Mutating a minibinder against a lichenan-specific phosphotransferase IIA component

The target is the lichenan-specific phosphotransferase enzyme IIA component from Bacillota: MEEVLMEIIANAGSARSKAMESIVKVKNGHSELAKNSIEEANTFLEKAYNVQTKLIQDEVAGNKTELNLLMVHAQDHLMNAMTVRDLAEEIVEIYERFS

The starting design is a 91-residue minibinder: NNMSPSEKKKRKYQFKLSIIIILLVLAIRLTPQAINGTRLYIMYIEQKAGDLSEEEKEEKIKEAKKKIKVLEAIIKILEAILKAVRKEADA

Predicted complex (target, then binder):
């Protein structure tokens, strides 16, 4: 269980980092590099989603996940990474369109 | 310099739509966080609130599930608005 939650945290953290890099790159005029960083963020989010899907399948199968701090932490990281990725995509588009 | 007044007005409008899109994306993402917090509250009541009777637990969970349904409806409305704003921004 802990390894699975740590995998979500690690992939979510990498996704967030890559999304933040995309913003830095587009602010420096490097649109293609920014888009590449968003794609990397998407790849890390997909990995985190795949791990989360296993937890949901266990819940549906009647193996209720026990509430603990690591589970809450993993969910926070995943949700934060998704938010940063979505906003980074919009910020990159604004820089491309209006700069 | 080489933009007509109507072109400048359209560019300002498009920029305003882009800002509205960012605000909508943020709102859409904050709502699932509230849903997740409410689901964690339900788990707490089910698993760790040992000083509550079964009747008290049931009532608190019922109210929390009702809040989740309202938040899910809000997400659908915000997503519909975002889709319309993106369509307008692309026109």
């Amino acid at each position: 269980m802990e390894e699975v939650l740590m995998e979500i945290i690690a992939n979510a953290g990498s996704a967030r980092s890559k999304a933040m890099e995309s913003i830095v790159k587009v602010k420096n005029g490097h649109s293609e590099l920014a888009k590449n960083s968003i794609e990397e963020a998407n790849t890390f989010l997909e990995k985190a989603y795949n791990v989360q899907t296993k937890l949901i399948q266990d819940e549906v199968a009647g193996n209720k996940t026990e509430l603990n701090l690591l589970m809450v932490h993993a969910q926070d990281h995943l949700m934060n990474a998704m938010t940063v990725r979505d906003l980074a995509e919009e910020i990159v588009e604004i820089y491309e369109r209006f700069s | 310099n080489n933009m007509s007044p109507s072109e400048k007005k359209k560019r300002k409008y498009q920029f305003k739509l882009s800002i509205i899109i960012i605000l909508l994306v943020l709102a859409i993402r904050l709502t699932p966080q509230a849903i997740n917090g409410t689901r964690l509250y339900i788990m707490y009541i089910e698993q760790k609130a040992g000083d509550l009777s079964e009747e008290e637990k049931e009532e608190k969970i019922k109210e929390a599930k009702k809040k989740i349904k309202v938040l899910e409806a809000i997400i659908k409305i915000l997503e519909a608005i975002l889709k319309a704003v993106r369509k307008e921004a692309d026109a």

The site runs along the target's helical surface from Met71 to Phe98 and takes in a loop around Leu67. It mixes nonpolar side chains, such as Met79, Leu87 and Ile94, with charged ones, such as Asp76, Asp86, Glu90 and Arg97. The binder lays its first helix along this strip, with the end of its second helix alongside.

All structures and outcomes here are computed, and none is a laboratory measurement. Each step mutates the best binder so far, called the parent sequence, and is compared with it.

The first step changes Ser18 to Met, Gln33 to Met and Glu46 to Asp, all in the first helix. Ser18 rests against the target's Ile94 and Gln33 against its Met79, while Glu46 has no stable partner. The variant scores below the parent sequence and is dropped. It cannot be placed reliably on the target. Methionine may crowd the space that serine occupied, but the three mutations cannot be separated.

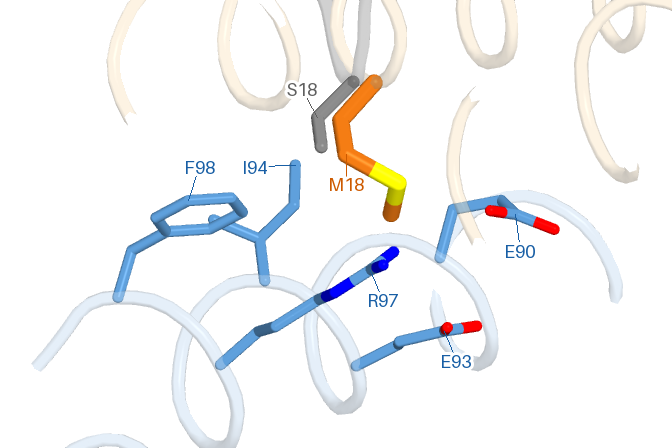
Ser18 to Met near the target's Ile94 and Arg97, with the old side chain gray, the new one orange and target residues blue. Each close-up shows one of several predicted models, with close polar atoms joined by dashes; some don't hold up in repeat predictions, and the text doesn't count them.

Next comes Ile22 to Leu, at a first-helix position that touches the target's Ile94. Predicted affinity rises, and Leu22 enters the parent sequence. Leucine meets the target's Leu87, Glu90 and Ile91, while the binder's Ile21 and Ala89 lose contacts. Branching farther from the backbone may suit this largely nonpolar patch, though the contacts alone do not establish why.

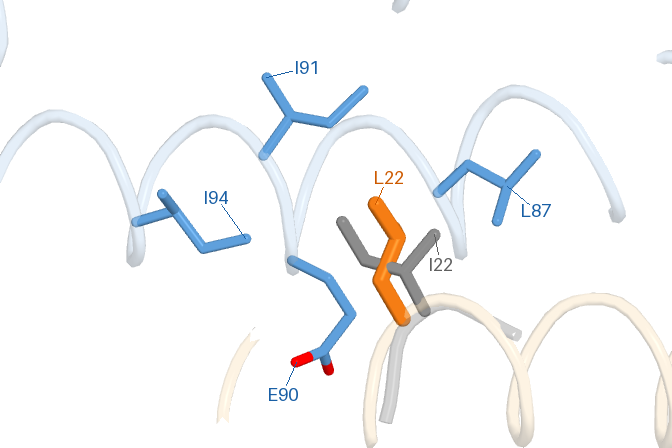
Ile22 to Leu among the target's Leu87, Glu90, Ile91 and Ile94.

The third step combines Gly37 to Arg and Met43 to Leu in the first helix with Ala89 to Leu in the second. Only Met43 has steady contacts, with the target's Leu67 and Met71. The result is expected to be a stronger binder, so all three are kept. Arg37 forms a salt bridge with the target's Asp76 and Leu89 lies against its Arg97, although Leu43 only grazes Leu67. The binder's Asn36 also gains a hydrogen bond to the target's Gln75, and its Asp90 pairs with Arg97. These additions plausibly outweigh the lost packing, but no one mutation can take the credit.

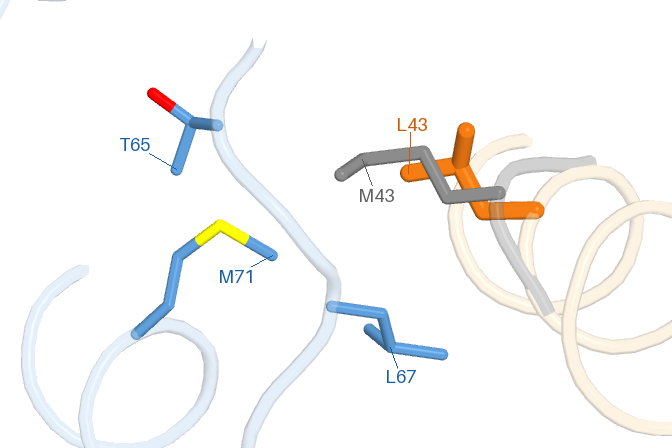
Met43 to Leu beside the target's Leu67 and Met71.

Arg11 to Gln alters a first-helix residue that covers the target's Phe98 and hydrogen-bonds to the backbone of Arg97. Predicted affinity is about unchanged, and the parent sequence stays. Glutamine keeps the ring contact without the hydrogen bond, which suggests that this bond adds little.

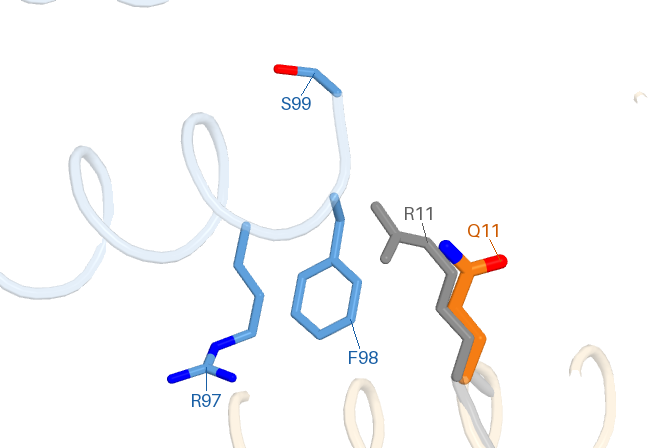
Arg11 to Gln near the target's Arg97 and Phe98.

The fifth step makes Arg11 to Met, Val25 to Met and Arg37 to Asp. Arg11 holds the contacts just described, Val25 sits against the target's Asp86, Leu87 and Glu90, and Arg37 pairs with its Asp76. This variant scores far below the parent sequence and is discarded. No dependable bound arrangement emerges. An acid facing Asp76 would replace attraction with repulsion, a likely cause, though either methionine could contribute.

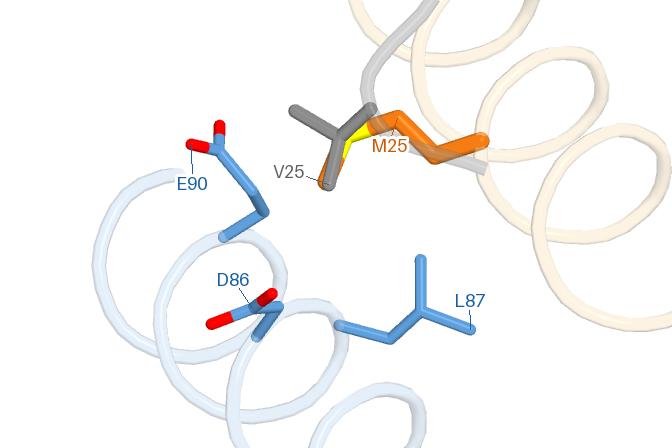
Val25 to Met beside the target's Asp86, Leu87 and Glu90.

Arg11 to Ser, Arg29 to Gln and Leu43 to Pro follow together. Arg11 lies on the target's Phe98, and Leu43 brushes its Leu67. Arg29, midway along the first helix, touches the target's Met82 and Thr83 and pairs with Asp86, despite the like charge of Arg85 nearby. Predicted affinity falls, and none is retained. Ser11 hardly reaches Phe98, Gln29 keeps Thr83 but offers Asp86 only a neutral hydrogen bond, and Pro43 still just brushes Leu67. Lost packing, lost charge pairing and proline's strain on a helix could each play a part.

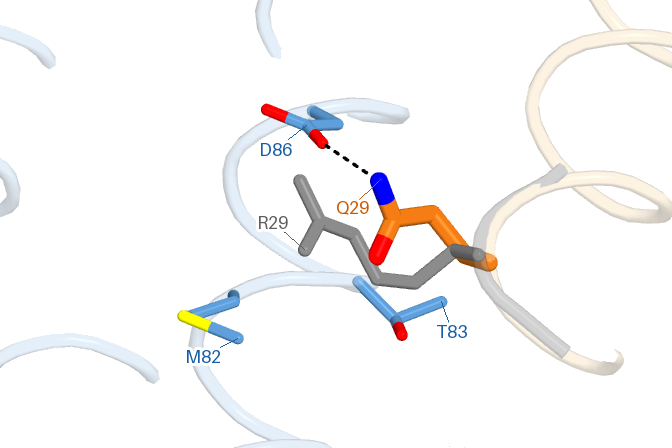
Arg29 to Gln near the target's Met82, Thr83 and Asp86.

The seventh step changes Phe15 to Tyr, Leu26 to Ile and Leu40 to Ile. These first-helix residues contact the target's Phe98, Leu87 and Val72, respectively. A weaker binder is expected, and the parent sequence stands. All three keep their partners, and the binder gains contacts with the target's Lys64, Leu67 and Met71. However, its Arg11 loses the backbone hydrogen bond and its Leu22 leaves Leu87. This mixed picture does not clearly explain the decline.

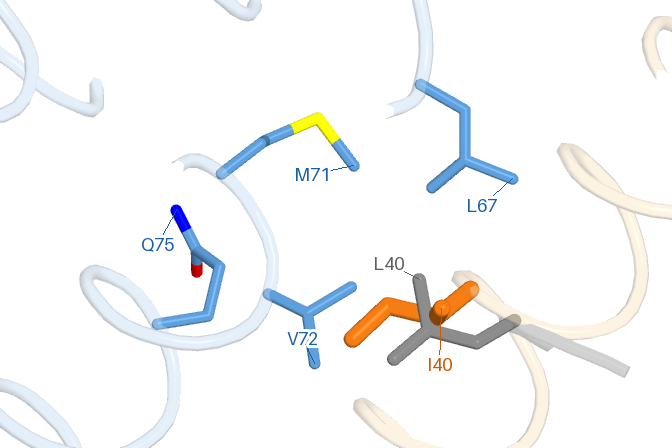
Leu40 to Ile near the target's Leu67, Met71, Val72 and Gln75.

On the second helix, Arg86 to Lys replaces a residue that forms a salt bridge with the target's Glu90. The two sequences score about level, so arginine remains. Lysine makes the same bridge, suggesting that either positive side chain serves.

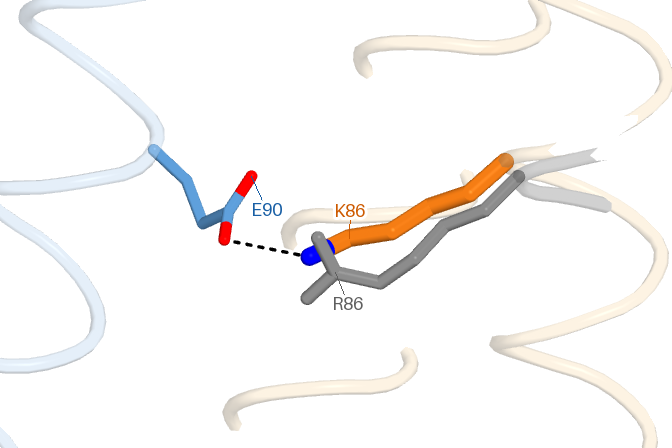
Arg86 to Lys opposite the target's Glu90.

The ninth step tests Phe15 to Tyr alone, where the binder's ring meets the target's Phe98. Predicted affinity holds steady, and the mutation is not adopted. Tyrosine preserves that contact and its hydroxyl seems tolerated. The decline in the seventh step therefore probably comes from one or both isoleucines, or from the combination.

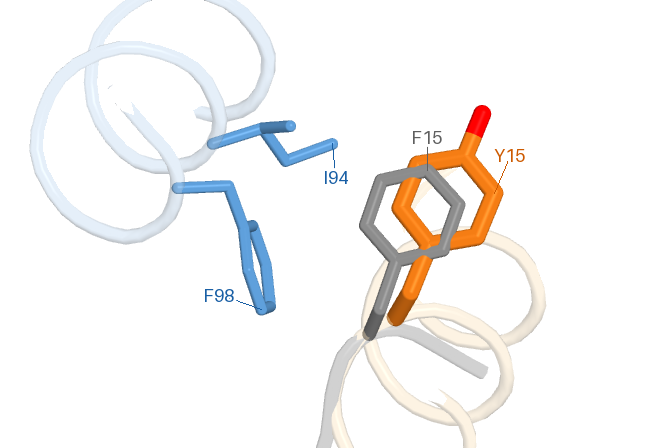
Phe15 to Tyr near the target's Ile94 and Phe98.

Leu22 to Val shortens a side chain now resting on the target's Leu87 and Ile91. The variant scores about the same as the parent sequence, which keeps leucine. Valine only skims the target's Leu87, Glu90 and Ile94, and the binder's Gln33 loses a hydrogen bond to Thr83. Close packing here is apparently dispensable, which leaves leucine's earlier advantage over isoleucine without a simple explanation.

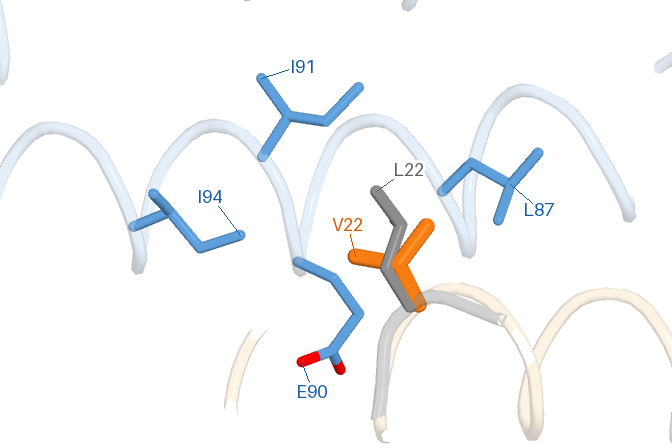
Leu22 to Val among the target's Leu87, Glu90, Ile91 and Ile94.

Arg86 to Leu returns to the binder residue paired with the target's Glu90. Predicted affinity falls, so arginine stays. Leucine finds no lasting contact with the target. Since lysine is tolerated and this mutation comes alone, the missing positive charge is the likely cause.

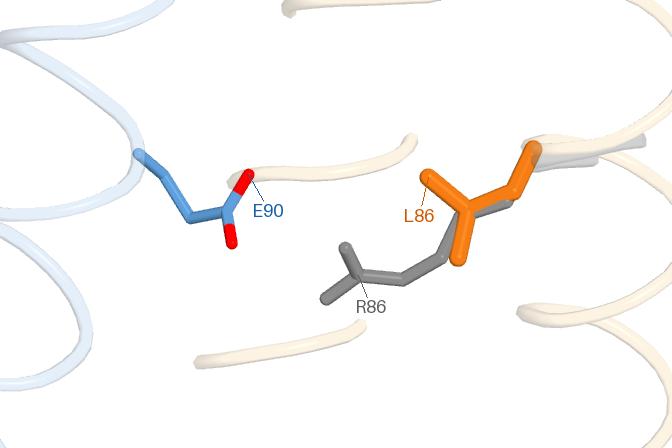
Arg86 to Leu opposite the target's Glu90.

The twelfth step combines Val25 to Ile, Gln33 to Ala and Asn36 to Met. Val25 touches the target's Asp86, Leu87 and Glu90. Gln33 and Asn36 both lie against its Met79 and hydrogen-bond to Thr83 and Gln75, respectively. The variant is expected to be a weaker binder and is set aside. Ile25 keeps the same neighbors, but Ala33 loses touch with the target and Met36 merely leans on Gln75. The binder's Leu22 also shifts from Leu87 toward Glu90 and Ile94. Uncovering Met79 and giving up the hydrogen bonds may account for the loss.

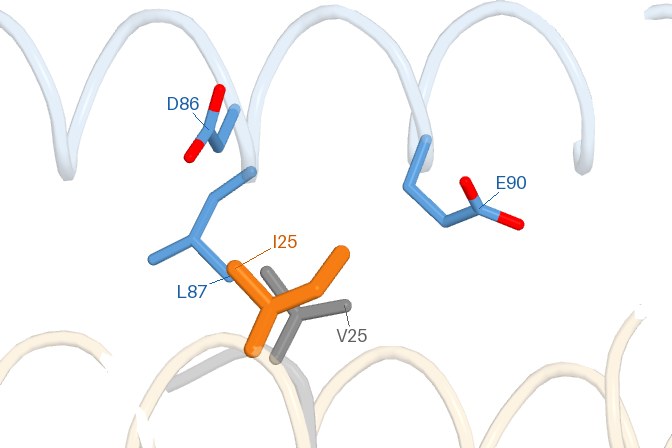
Val25 to Ile beside the target's Asp86, Leu87 and Glu90.

Phe15 to Ala, Gln33 to Asn and Arg86 to Met come next. The old residues engage, in turn, the target's Phe98, its Met79 and Thr83, and its Glu90. Predicted affinity falls sharply, and the parent sequence is unchanged. Ala15 scarcely reaches Phe98, Asn33 keeps Met79 but not the Thr83 bond, and Met86 has no steady partner. The binder's Arg11 loses its backbone bond too, while its Gln47 picks up the target's Glu66. The missing salt bridge probably contributes, with reduced cover on Phe98 possibly adding to the cost.

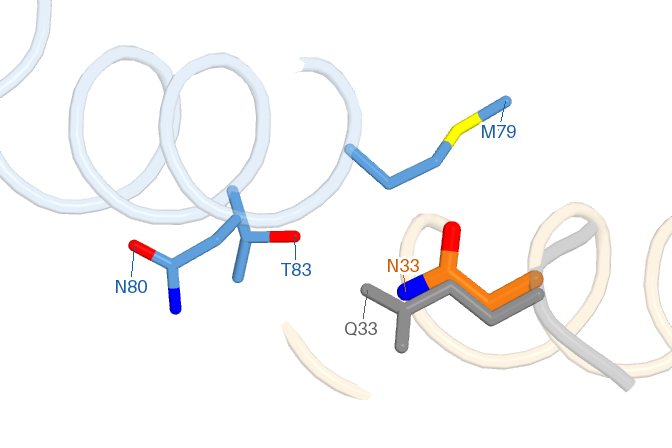
Gln33 to Asn near the target's Met79, Asn80 and Thr83.

Pro32 to Lys changes a first-helix residue that only grazes the target's Met79. This variant scores above the parent sequence and replaces it. Lysine touches Met79 just as lightly. The binder's Leu22 gains the target's Glu90, but its Asn36 and Arg37 lose their bonds to Gln75 and Asp76, so the contacts do not explain the gain. Removing proline, which lacks the backbone hydrogen needed for helical bonding, may steady the helix.

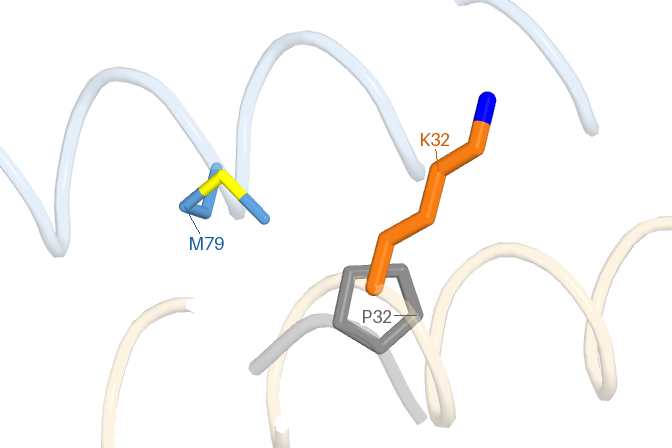
Pro32 to Lys beside the target's Met79.

The fifteenth step makes Gln33 to Phe, Lys66 to Ala and Lys67 to Ile. Gln33 lies against the target's Met79, while the two second-helix lysines have no stable target contact. Predicted affinity rises, and all three are carried forward. Phe33 spans the target's Asp76 and Met79, and the bonds from the binder's Asn36 and Arg37 return. Ala66 and Ile67 make no steady contact either. A broad ring against methionine is a plausible source of the gain, but the other mutations could act through the binder's fold.

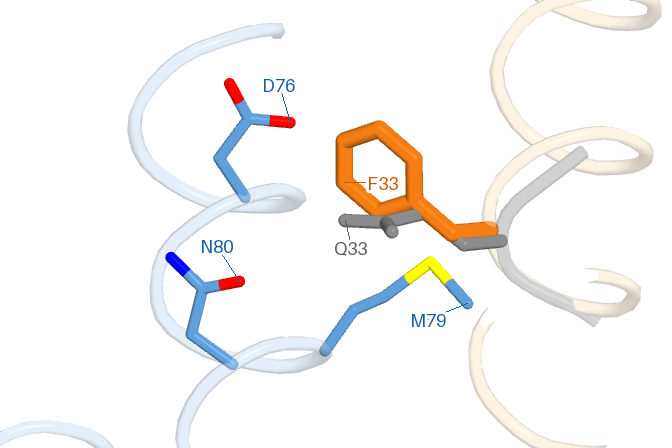
Gln33 to Phe near the target's Asp76, Met79 and Asn80.

Phe15 to Met again varies the residue facing the target's Phe98. Predicted affinity barely moves, and phenylalanine stays. Methionine reaches both Ile94 and Phe98 on the target, and the binder's Arg11 gains a hydrogen bond to the Phe98 backbone. Nonpolar bulk seems sufficient here, with or without a ring.

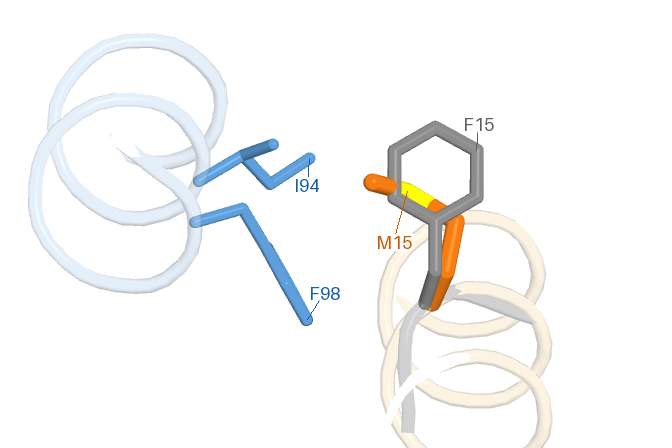
Phe15 to Met near the target's Ile94 and Phe98.

The best design overall comes from the fifteenth step. It carries Leu22, Lys32, Phe33, Arg37, Leu43, Ala66, Ile67 and Leu89, has a confidently modelled interface, and scores far above the starting design.

Its sequence is: NNMSPSEKKKRKYQFKLSIIILLLVLAIRLTKFAINRTRLYILYIEQKAGDLSEEEKEEKIKEAKAIIKVLEAIIKILEAILKAVRKELDA

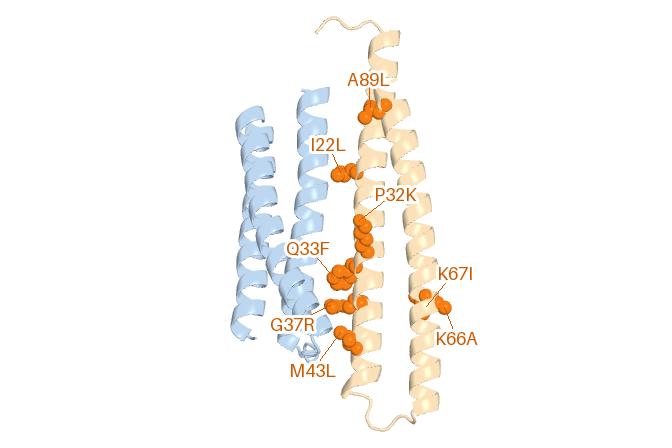
The final complex, with the target pale blue, the binder pale orange and side chains that differ from the start as orange spheres.

Against this target, the predictions favor a long helix that covers the nonpolar strip while positive side chains meet its acids. The clearest charge preference is arginine or lysine at binder position 86, facing the target's Glu90. The binder's Arg29 and Arg37 likewise pair with the target's Asp86 and Asp76, and its Asn36 bonds to Gln75, though these positions were changed only in combinations.

For packing, the predictions accept phenylalanine, tyrosine or methionine at binder position 15 against the target's Phe98, and prefer leucine to isoleucine at 22, where valine also serves. The best design puts Phe33 over the target's Met79, Val25 and Leu26 against its Leu87, Leu40 against its Val72 and Leu89 against its Arg97. The predictions argue against proline at binder position 32 and a nonpolar residue at 86. Less certainly, because the evidence comes from grouped mutations, they also disfavor an acid at 37, proline at 43, and small side chains at 11, 15 and 33.